# Mutating a nanobody against NAD(P)H azoreductase

The starting design was a 116-residue nanobody (VHH) set against a largely helical surface of NAD(P)H azoreductase from Pseudomonadota. All structures and binding outcomes described here were predicted by computation, and none was measured in an experiment.

Target sequence: MIEALDLPATVLRPAYFIQNDLRQKDGLLKAGVYGSPIGKKGVSMVDIRDIGEAAAIELVRRDQAPTPLGRETYSLVGPDSLTGEGIATIWSDALGKTIRYGGDDLVAMEQRTKTMLPAWHALDLRLMFGRYQTEGAVASADDIARLTTLLGRAPRSYAAFAKDAAAQWAKA

Starting design: EVQLVESGGGLVQAGGSLRLFCAASGFISPDSVAAWLRQAPGKRREWVALIIPLDLPFYADSVKDRFTISRDNAKNTVSLQMNSLKPEDTAIYFCARVTDKPELLWGQGTQVTVSS

Residues are numbered sequentially along each chain, without an antibody numbering scheme. The binder's W47, L50, F58 and L104 lay along the target's helical stretch from I48 to Q64. At the end of that stretch, binder framework residues R45 and W106 met target D63. Alongside, the binder's V33, I52, P53, L54, V98 and P102 covered the target's N-terminal segment at I2, L5, L7 and P8.

In each round, mutations were made in the best design so far, called the reference, and the variant was compared with it.

## Round 1: L104P

Binder L104, in CDR3, rested against target L59. The binder bearing L104P was predicted to engage the target less tightly than the reference did, and it could not be placed reliably. Proline is shorter than leucine and restricts the backbone, so it may have removed a hydrophobic contact or distorted the loop.

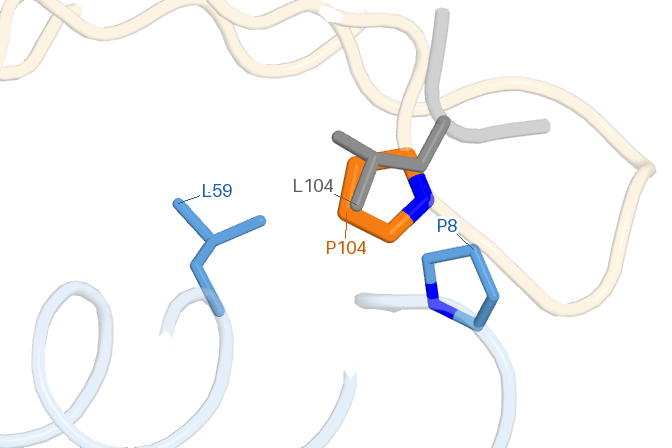
L104P is shown near target P8 and L59, with the old side chain gray, the new one orange and target residues blue. These views use one predicted model apiece and draw its polar contacts as dashes; the discussion ignores those that don't recur across predictions.

## Round 2: L50V and F58Y

In CDR2, binder L50 touched target A55 and A56, while binder F58 covered target I48 and G52. Modeling suggested that, upon L50V and F58Y, the binder lost affinity. No dependable pose emerged. Either the shorter valine or the added tyrosine hydroxyl could have spoiled the fit against the helix.

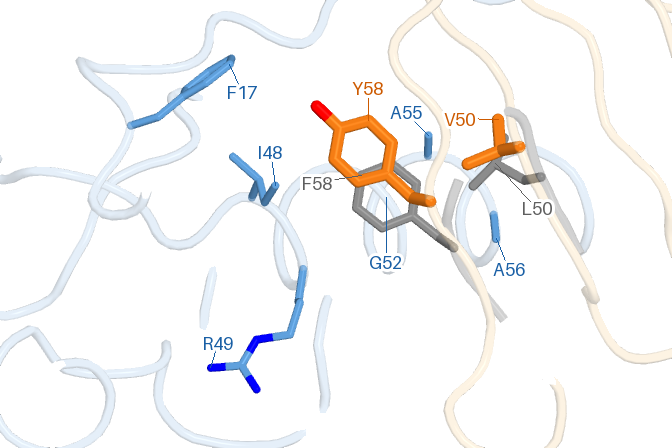
L50V and F58Y are shown with target F17, I48, R49, G52, A55 and A56.

## Round 3: L50N

L50N replaced the binder leucine lying on target A55 and A56 with an amide of similar size. When it was introduced into the reference, predicted binding declined. The pose was uncertain, but alanine methyl groups offer no hydrogen bonds, so burying asparagine against them would probably be costly.

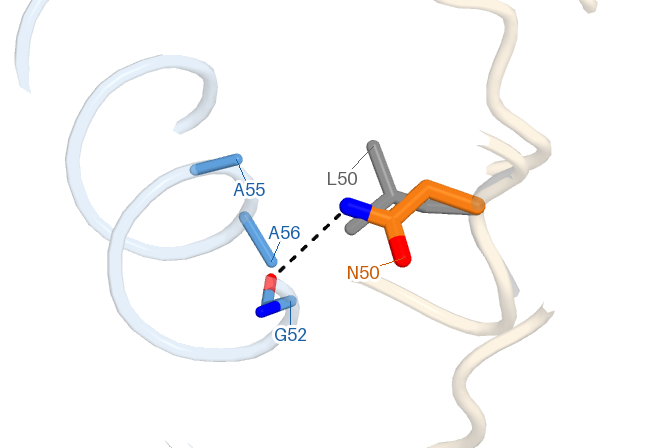
L50N is shown with target G52, A55 and A56.

## Round 4: V33S

The binder was changed by V33S in CDR1, where valine touched target L7. What followed was an impairment of predicted binding. The model gave no trustworthy placement, though a small, polar serine was plausibly a poorer partner for the target's leucine.

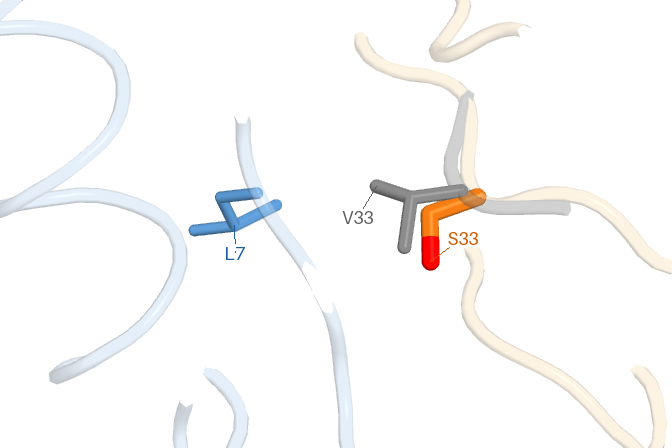
V33S is shown near target L7, with the variant laid onto the reference's pose.

## Round 5: F58I

F58I exchanged the binder's aromatic ring over target I48 and G52 for a branched aliphatic chain. Variant and reference were predicted to bind about equally, and the reference was kept.

Isoleucine preserved both contacts and added target I51. Binder W47 gained target G52 and E53, and binder L56 gained target F17. However, binder R45 lost its salt bridge to target D63, and binder L50 lost target A56. These changes may have offset one another, and the ring appeared dispensable.

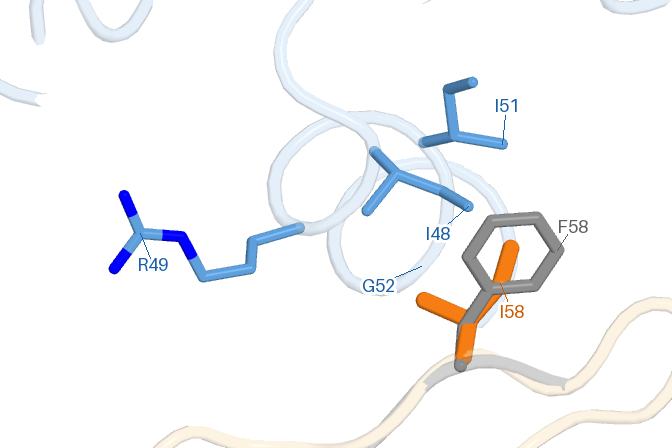
F58I is shown with target I48, R49, I51 and G52, with the old binder laid onto the new pose.

## Round 6: V98W

Binder V98, in CDR3, sat against target P8. With V98W in place, predicted binding went down. The complex was too uncertain to inspect, but the large indole ring may have overfilled a space that accommodated valine.

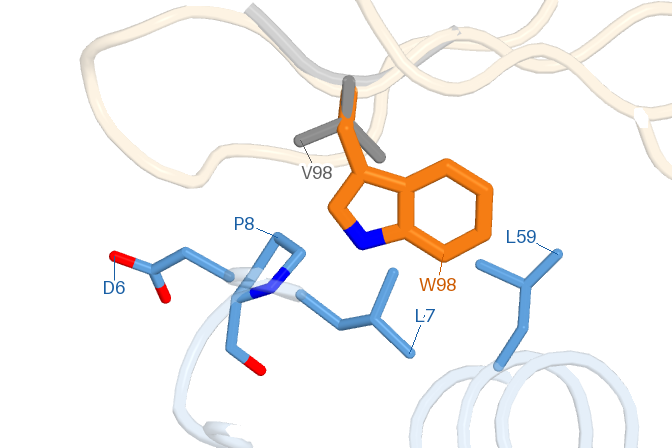
V98W is shown with target D6, L7, P8 and L59, with the variant laid onto the reference's pose.

## Round 7: E103M

Binder E103, also in CDR3, only grazed target P8. The binder bearing E103M was predicted to engage the target less tightly than the reference did. It had no reliable pose, and the glutamate's marginal contact did not explain the loss.

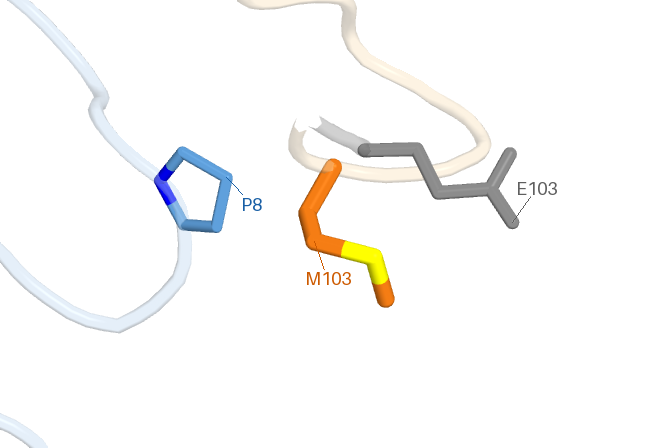
E103M is shown near target P8, with the variant laid onto the reference's pose.

## Round 8: P53M and E103D

Binder P53, in CDR2, contacted target L5, while binder E103 lay at the edge of target P8. Modeling suggested that, upon P53M and E103D, the binder roughly retained its affinity. Neither mutation was carried forward.

Methionine reached target F17 in place of L5, and binder L54 lost target I2. Aspartate kept the negative charge and still just brushed target P8. The variant seems to have traded hydrophobic contacts without net benefit.

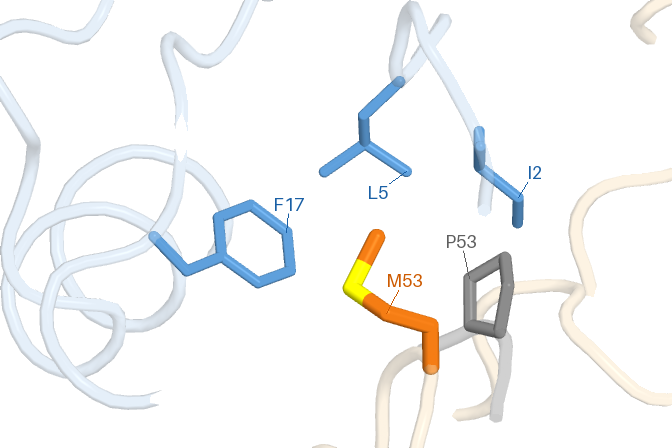
P53M is shown with target I2, L5 and F17.

## Round 9: F58V

F58V put a small, branched side chain where the binder's ring had covered target I48 and G52. Compared with the reference, the variant was predicted to bind more tightly, and it became the new reference.

Valine lay against target R49 and G52. Binder W47, I52 and P102 gained contacts with target E53, I48 and D6, respectively, although binder V33 lost its packing against target L7. Because glycine has no side chain, a partner can approach the helix closely at target G52. Valine, smaller than either phenylalanine or isoleucine, may have allowed a snugger fit there.

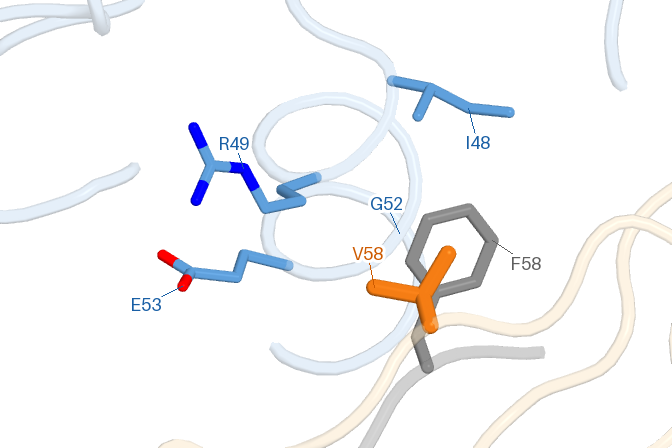
F58V is shown with target I48, R49, G52 and E53.

## Round 10: L56F and L104Q

Binder L56, in CDR2, touched target F17 and I48, and binder L104 touched target L59. When L56F and L104Q were introduced into the reference, predicted binding declined.

Phenylalanine kept target I48 but lost F17, while glutamine contacted target P8 and L59. Binder I52 gained target G52, but binder I52, L54 and P102 parted from target L5, I2 and D6, respectively. A looser hold on the N-terminal segment was a likely cause, though it could not be assigned to either mutation.

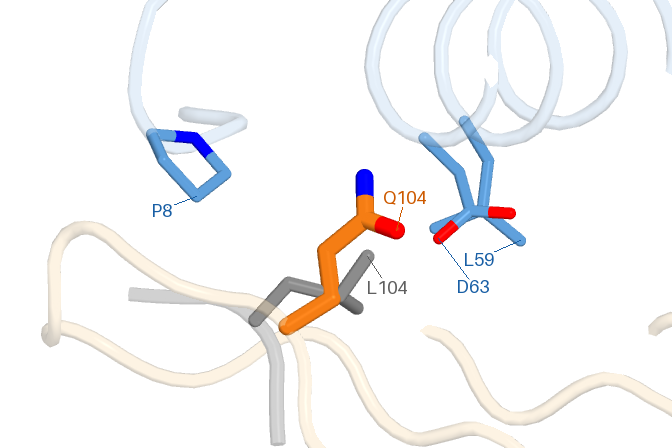
L104Q is shown with target P8, L59 and D63.

## Round 11: L50I

The binder was changed by L50I, replacing a leucine that now packed only against target A56. The result was an enhancement of predicted binding, and the mutation joined F58V in the reference.

Isoleucine contacted target G52, A55 and A56. It has the same atoms as leucine but branches nearer the backbone, a shape that probably fitted the shallow surface formed by these small residues more closely.

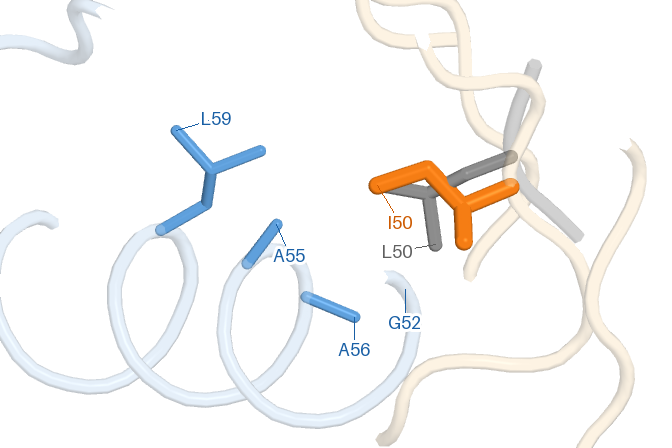
L50I is shown with target G52, A55, A56 and L59.

## Round 12: V33P and E103Y

Binder V33 now made only glancing contact with target L7 and L59, as binder E103 did with target P8. With V33P and E103Y in place, predicted binding went down sharply, and no credible pose was found. Proline may have disturbed the CDR1 backbone, or tyrosine may have added bulk while removing a useful charge. The pair could not distinguish these possibilities.

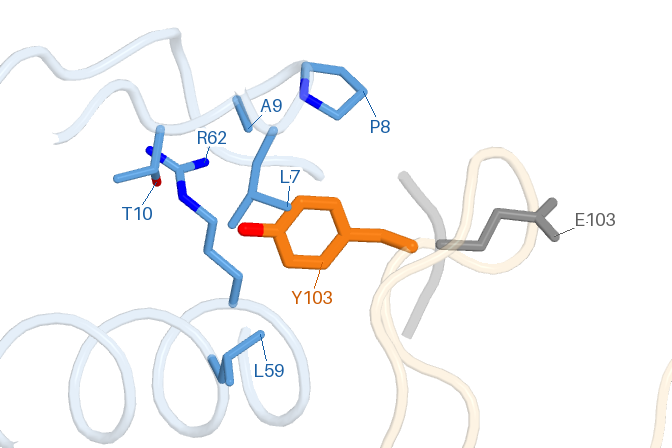
E103Y is shown with target L7, P8, A9, T10, L59 and R62.

## Round 13: L56I

Binder L56 lay against target F17 and I48. The binder bearing L56I was predicted to engage the target about as tightly as the reference did, and the mutation was not kept.

Isoleucine held both contacts, suggesting that this hydrophobic patch accepted either branching pattern. Binder V33 gained target L7 and binder V98 gained target P8, without evident benefit.

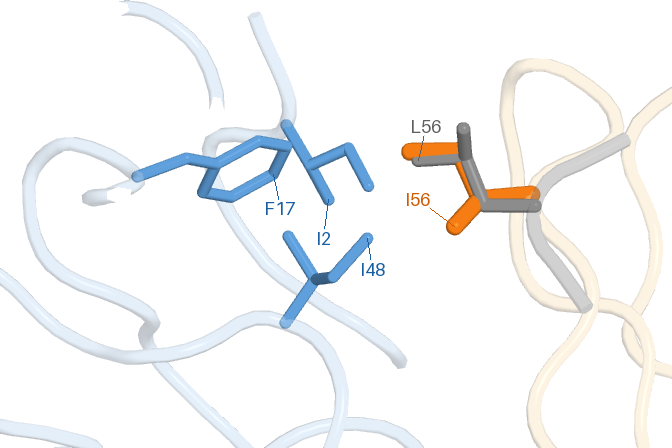
L56I is shown with target I2, F17 and I48.

## Round 14: L104H

In the reference, binder L104 contacted target L59 and D63. Modeling suggested that, upon L104H, the binder lost a great deal of affinity.

Histidine kept only target L59, and binder P102 lost target D6. Yet binder R45 regained its salt bridge to target D63, and binder W106 reached target L59, so the contacts alone did not explain the size of the loss. Together with the proline and glutamine variants, the result suggested that target L59 was best met by a nonpolar side chain with leucine's reach.

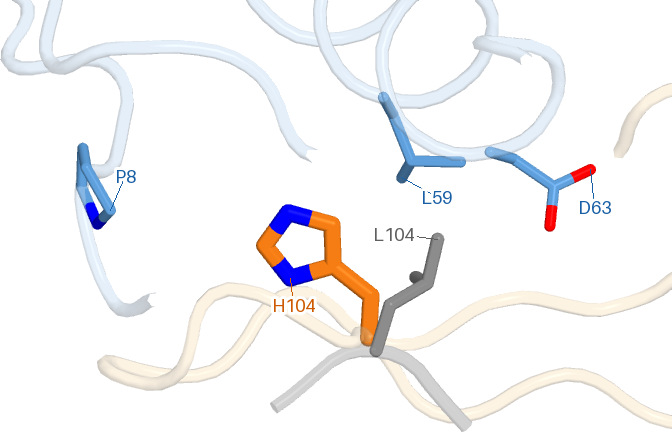
L104H is shown with target P8, L59 and D63.

## Round 15: D55N and V58S

In CDR2, binder D55 had no persistent target contact, while binder V58 rested on target R49 and G52. When D55N and V58S were introduced, predicted binding improved, and both entered the reference.

Serine stayed against target G52 and formed a hydrogen bond to the backbone of target R49. Binder V33 gained target L5, binder R44 gained target Q64, and the salt bridge from binder R45 to target D63 returned. A small hydroxyl-bearing side chain plausibly suited the accessible helix backbone. However, D55N also removed a negative charge, and neither mutation was tested alone.

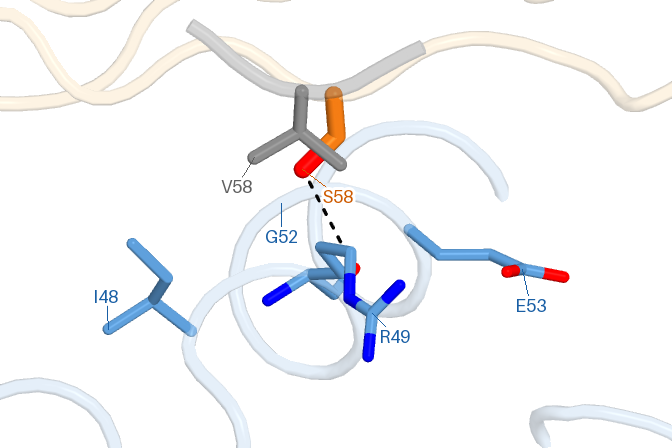
V58S is shown with target I48, R49, G52 and E53.

## Round 16: L54F and S58N

The binder was changed by L54F and S58N, both in CDR2. The leucine had touched target M1 and I2, and the serine had bonded to the target R49 backbone while resting on G52. A large impairment of predicted binding followed.

Both new residues kept those contacts, and asparagine also packed against target R49, but binder L56 lost target F17. Extra bulk at either position may have shifted the loop, although so small a change in contacts explained the decline poorly.

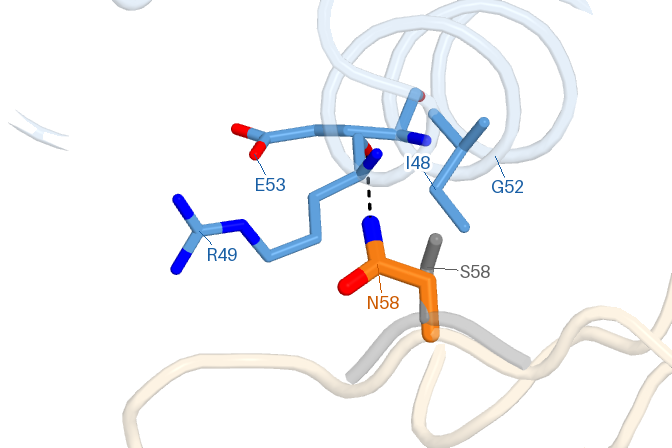
S58N is shown with target I48, R49, G52 and E53.

## Round 17: I50L

I50L restored the binder's original leucine where isoleucine spanned target G52, A55 and A56. Set against the reference, the variant was predicted to bind far more weakly.

Leucine retained the two alanines but missed target G52, and binder R44 lost a hydrogen bond to target Q64. This reversal supported the inference from round 11 that the position of the branch mattered.

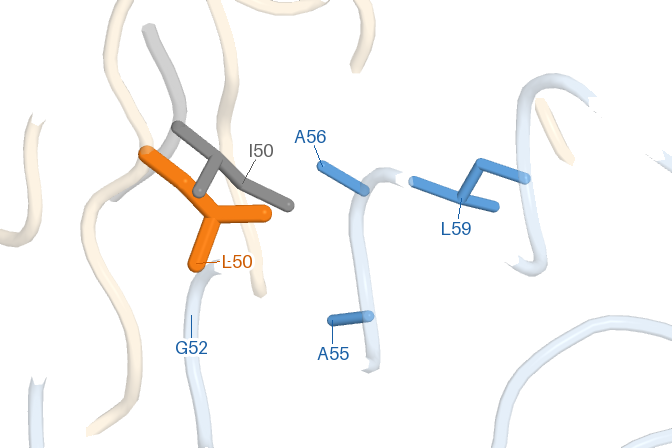
I50L is shown with target G52, A55, A56 and L59.

## Round 18: I50M

I50M substituted a flexible, unbranched chain for the binder isoleucine on target G52, A55 and A56. With this mutation, predicted binding went down steeply.

Like leucine, methionine touched only the alanines, and the hydrogen bond from binder R44 to target Q64 disappeared. Binder V98 also lost target L7. Hydrophobic character alone was apparently insufficient without a shape that also covered the glycine.

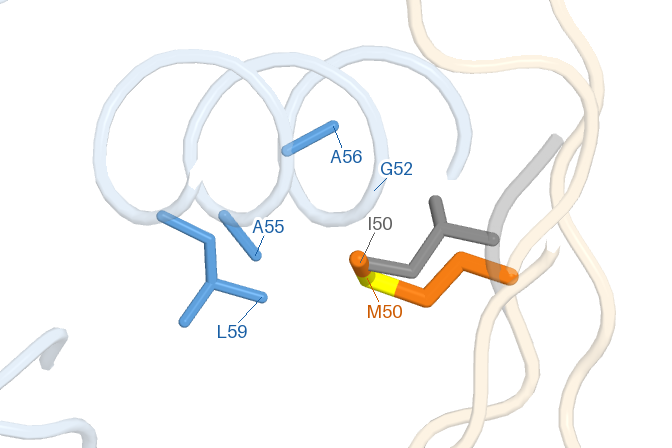
I50M is shown with target G52, A55, A56 and L59.

## The final design and what the target favors

The best design was the reference established in round 15, which differed from the start by L50I, D55N and F58S. It was predicted to bind far better than the starting design, and its interface was modeled with confidence.

Final design: EVQLVESGGGLVQAGGSLRLFCAASGFISPDSVAAWLRQAPGKRREWVAIIIPLNLPSYADSVKDRFTISRDNAKNTVSLQMNSLKPEDTAIYFCARVTDKPELLWGQGTQVTVSS

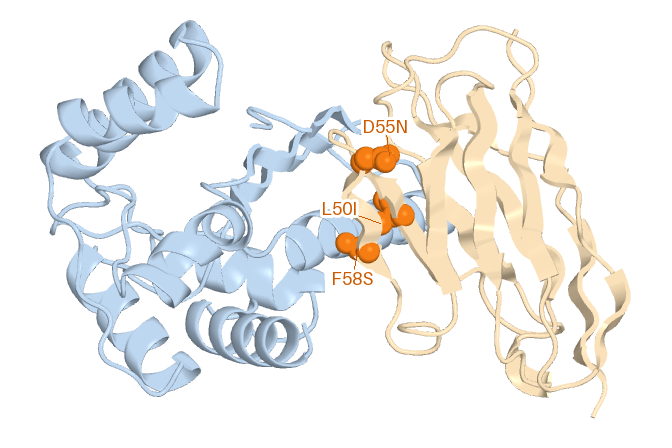
The whole final complex is shown with the target pale blue, the binder pale orange and the side chains that differ from the start as orange spheres.

The predictions favored a close fit around target G52. At binder position 50, isoleucine covered target G52, A55 and A56 and outperformed leucine and methionine, while asparagine fared worse than leucine. At binder position 58, small side chains did best: valine surpassed phenylalanine, and serine, with its bond to the target backbone, did better again when accompanied by D55N.

Around this center, the predictions favored nonpolar side chains of moderate size. These were leucine or isoleucine at binder position 56 against target F17 and I48, leucine at binder position 104 against target L59, and valine at binder positions 33 and 98 against the N-terminal segment. Binder W47, I52, P53, L54 and P102 completed the packing. Binder R44, R45 and W106 met the polar end of the helix at target D63 and Q64, although the salt bridge there did not by itself track predicted affinity.

In the binder, the predictions argued against tryptophan at 98, serine at 33, and proline or histidine at 104. They also gave tentative support to keeping an acid at 103, despite its slight contact. Every variant that introduced an aromatic side chain was predicted to bind worse, though several carried a second mutation. Overall, the models favored compact side chains shaped to this shallow surface over added bulk.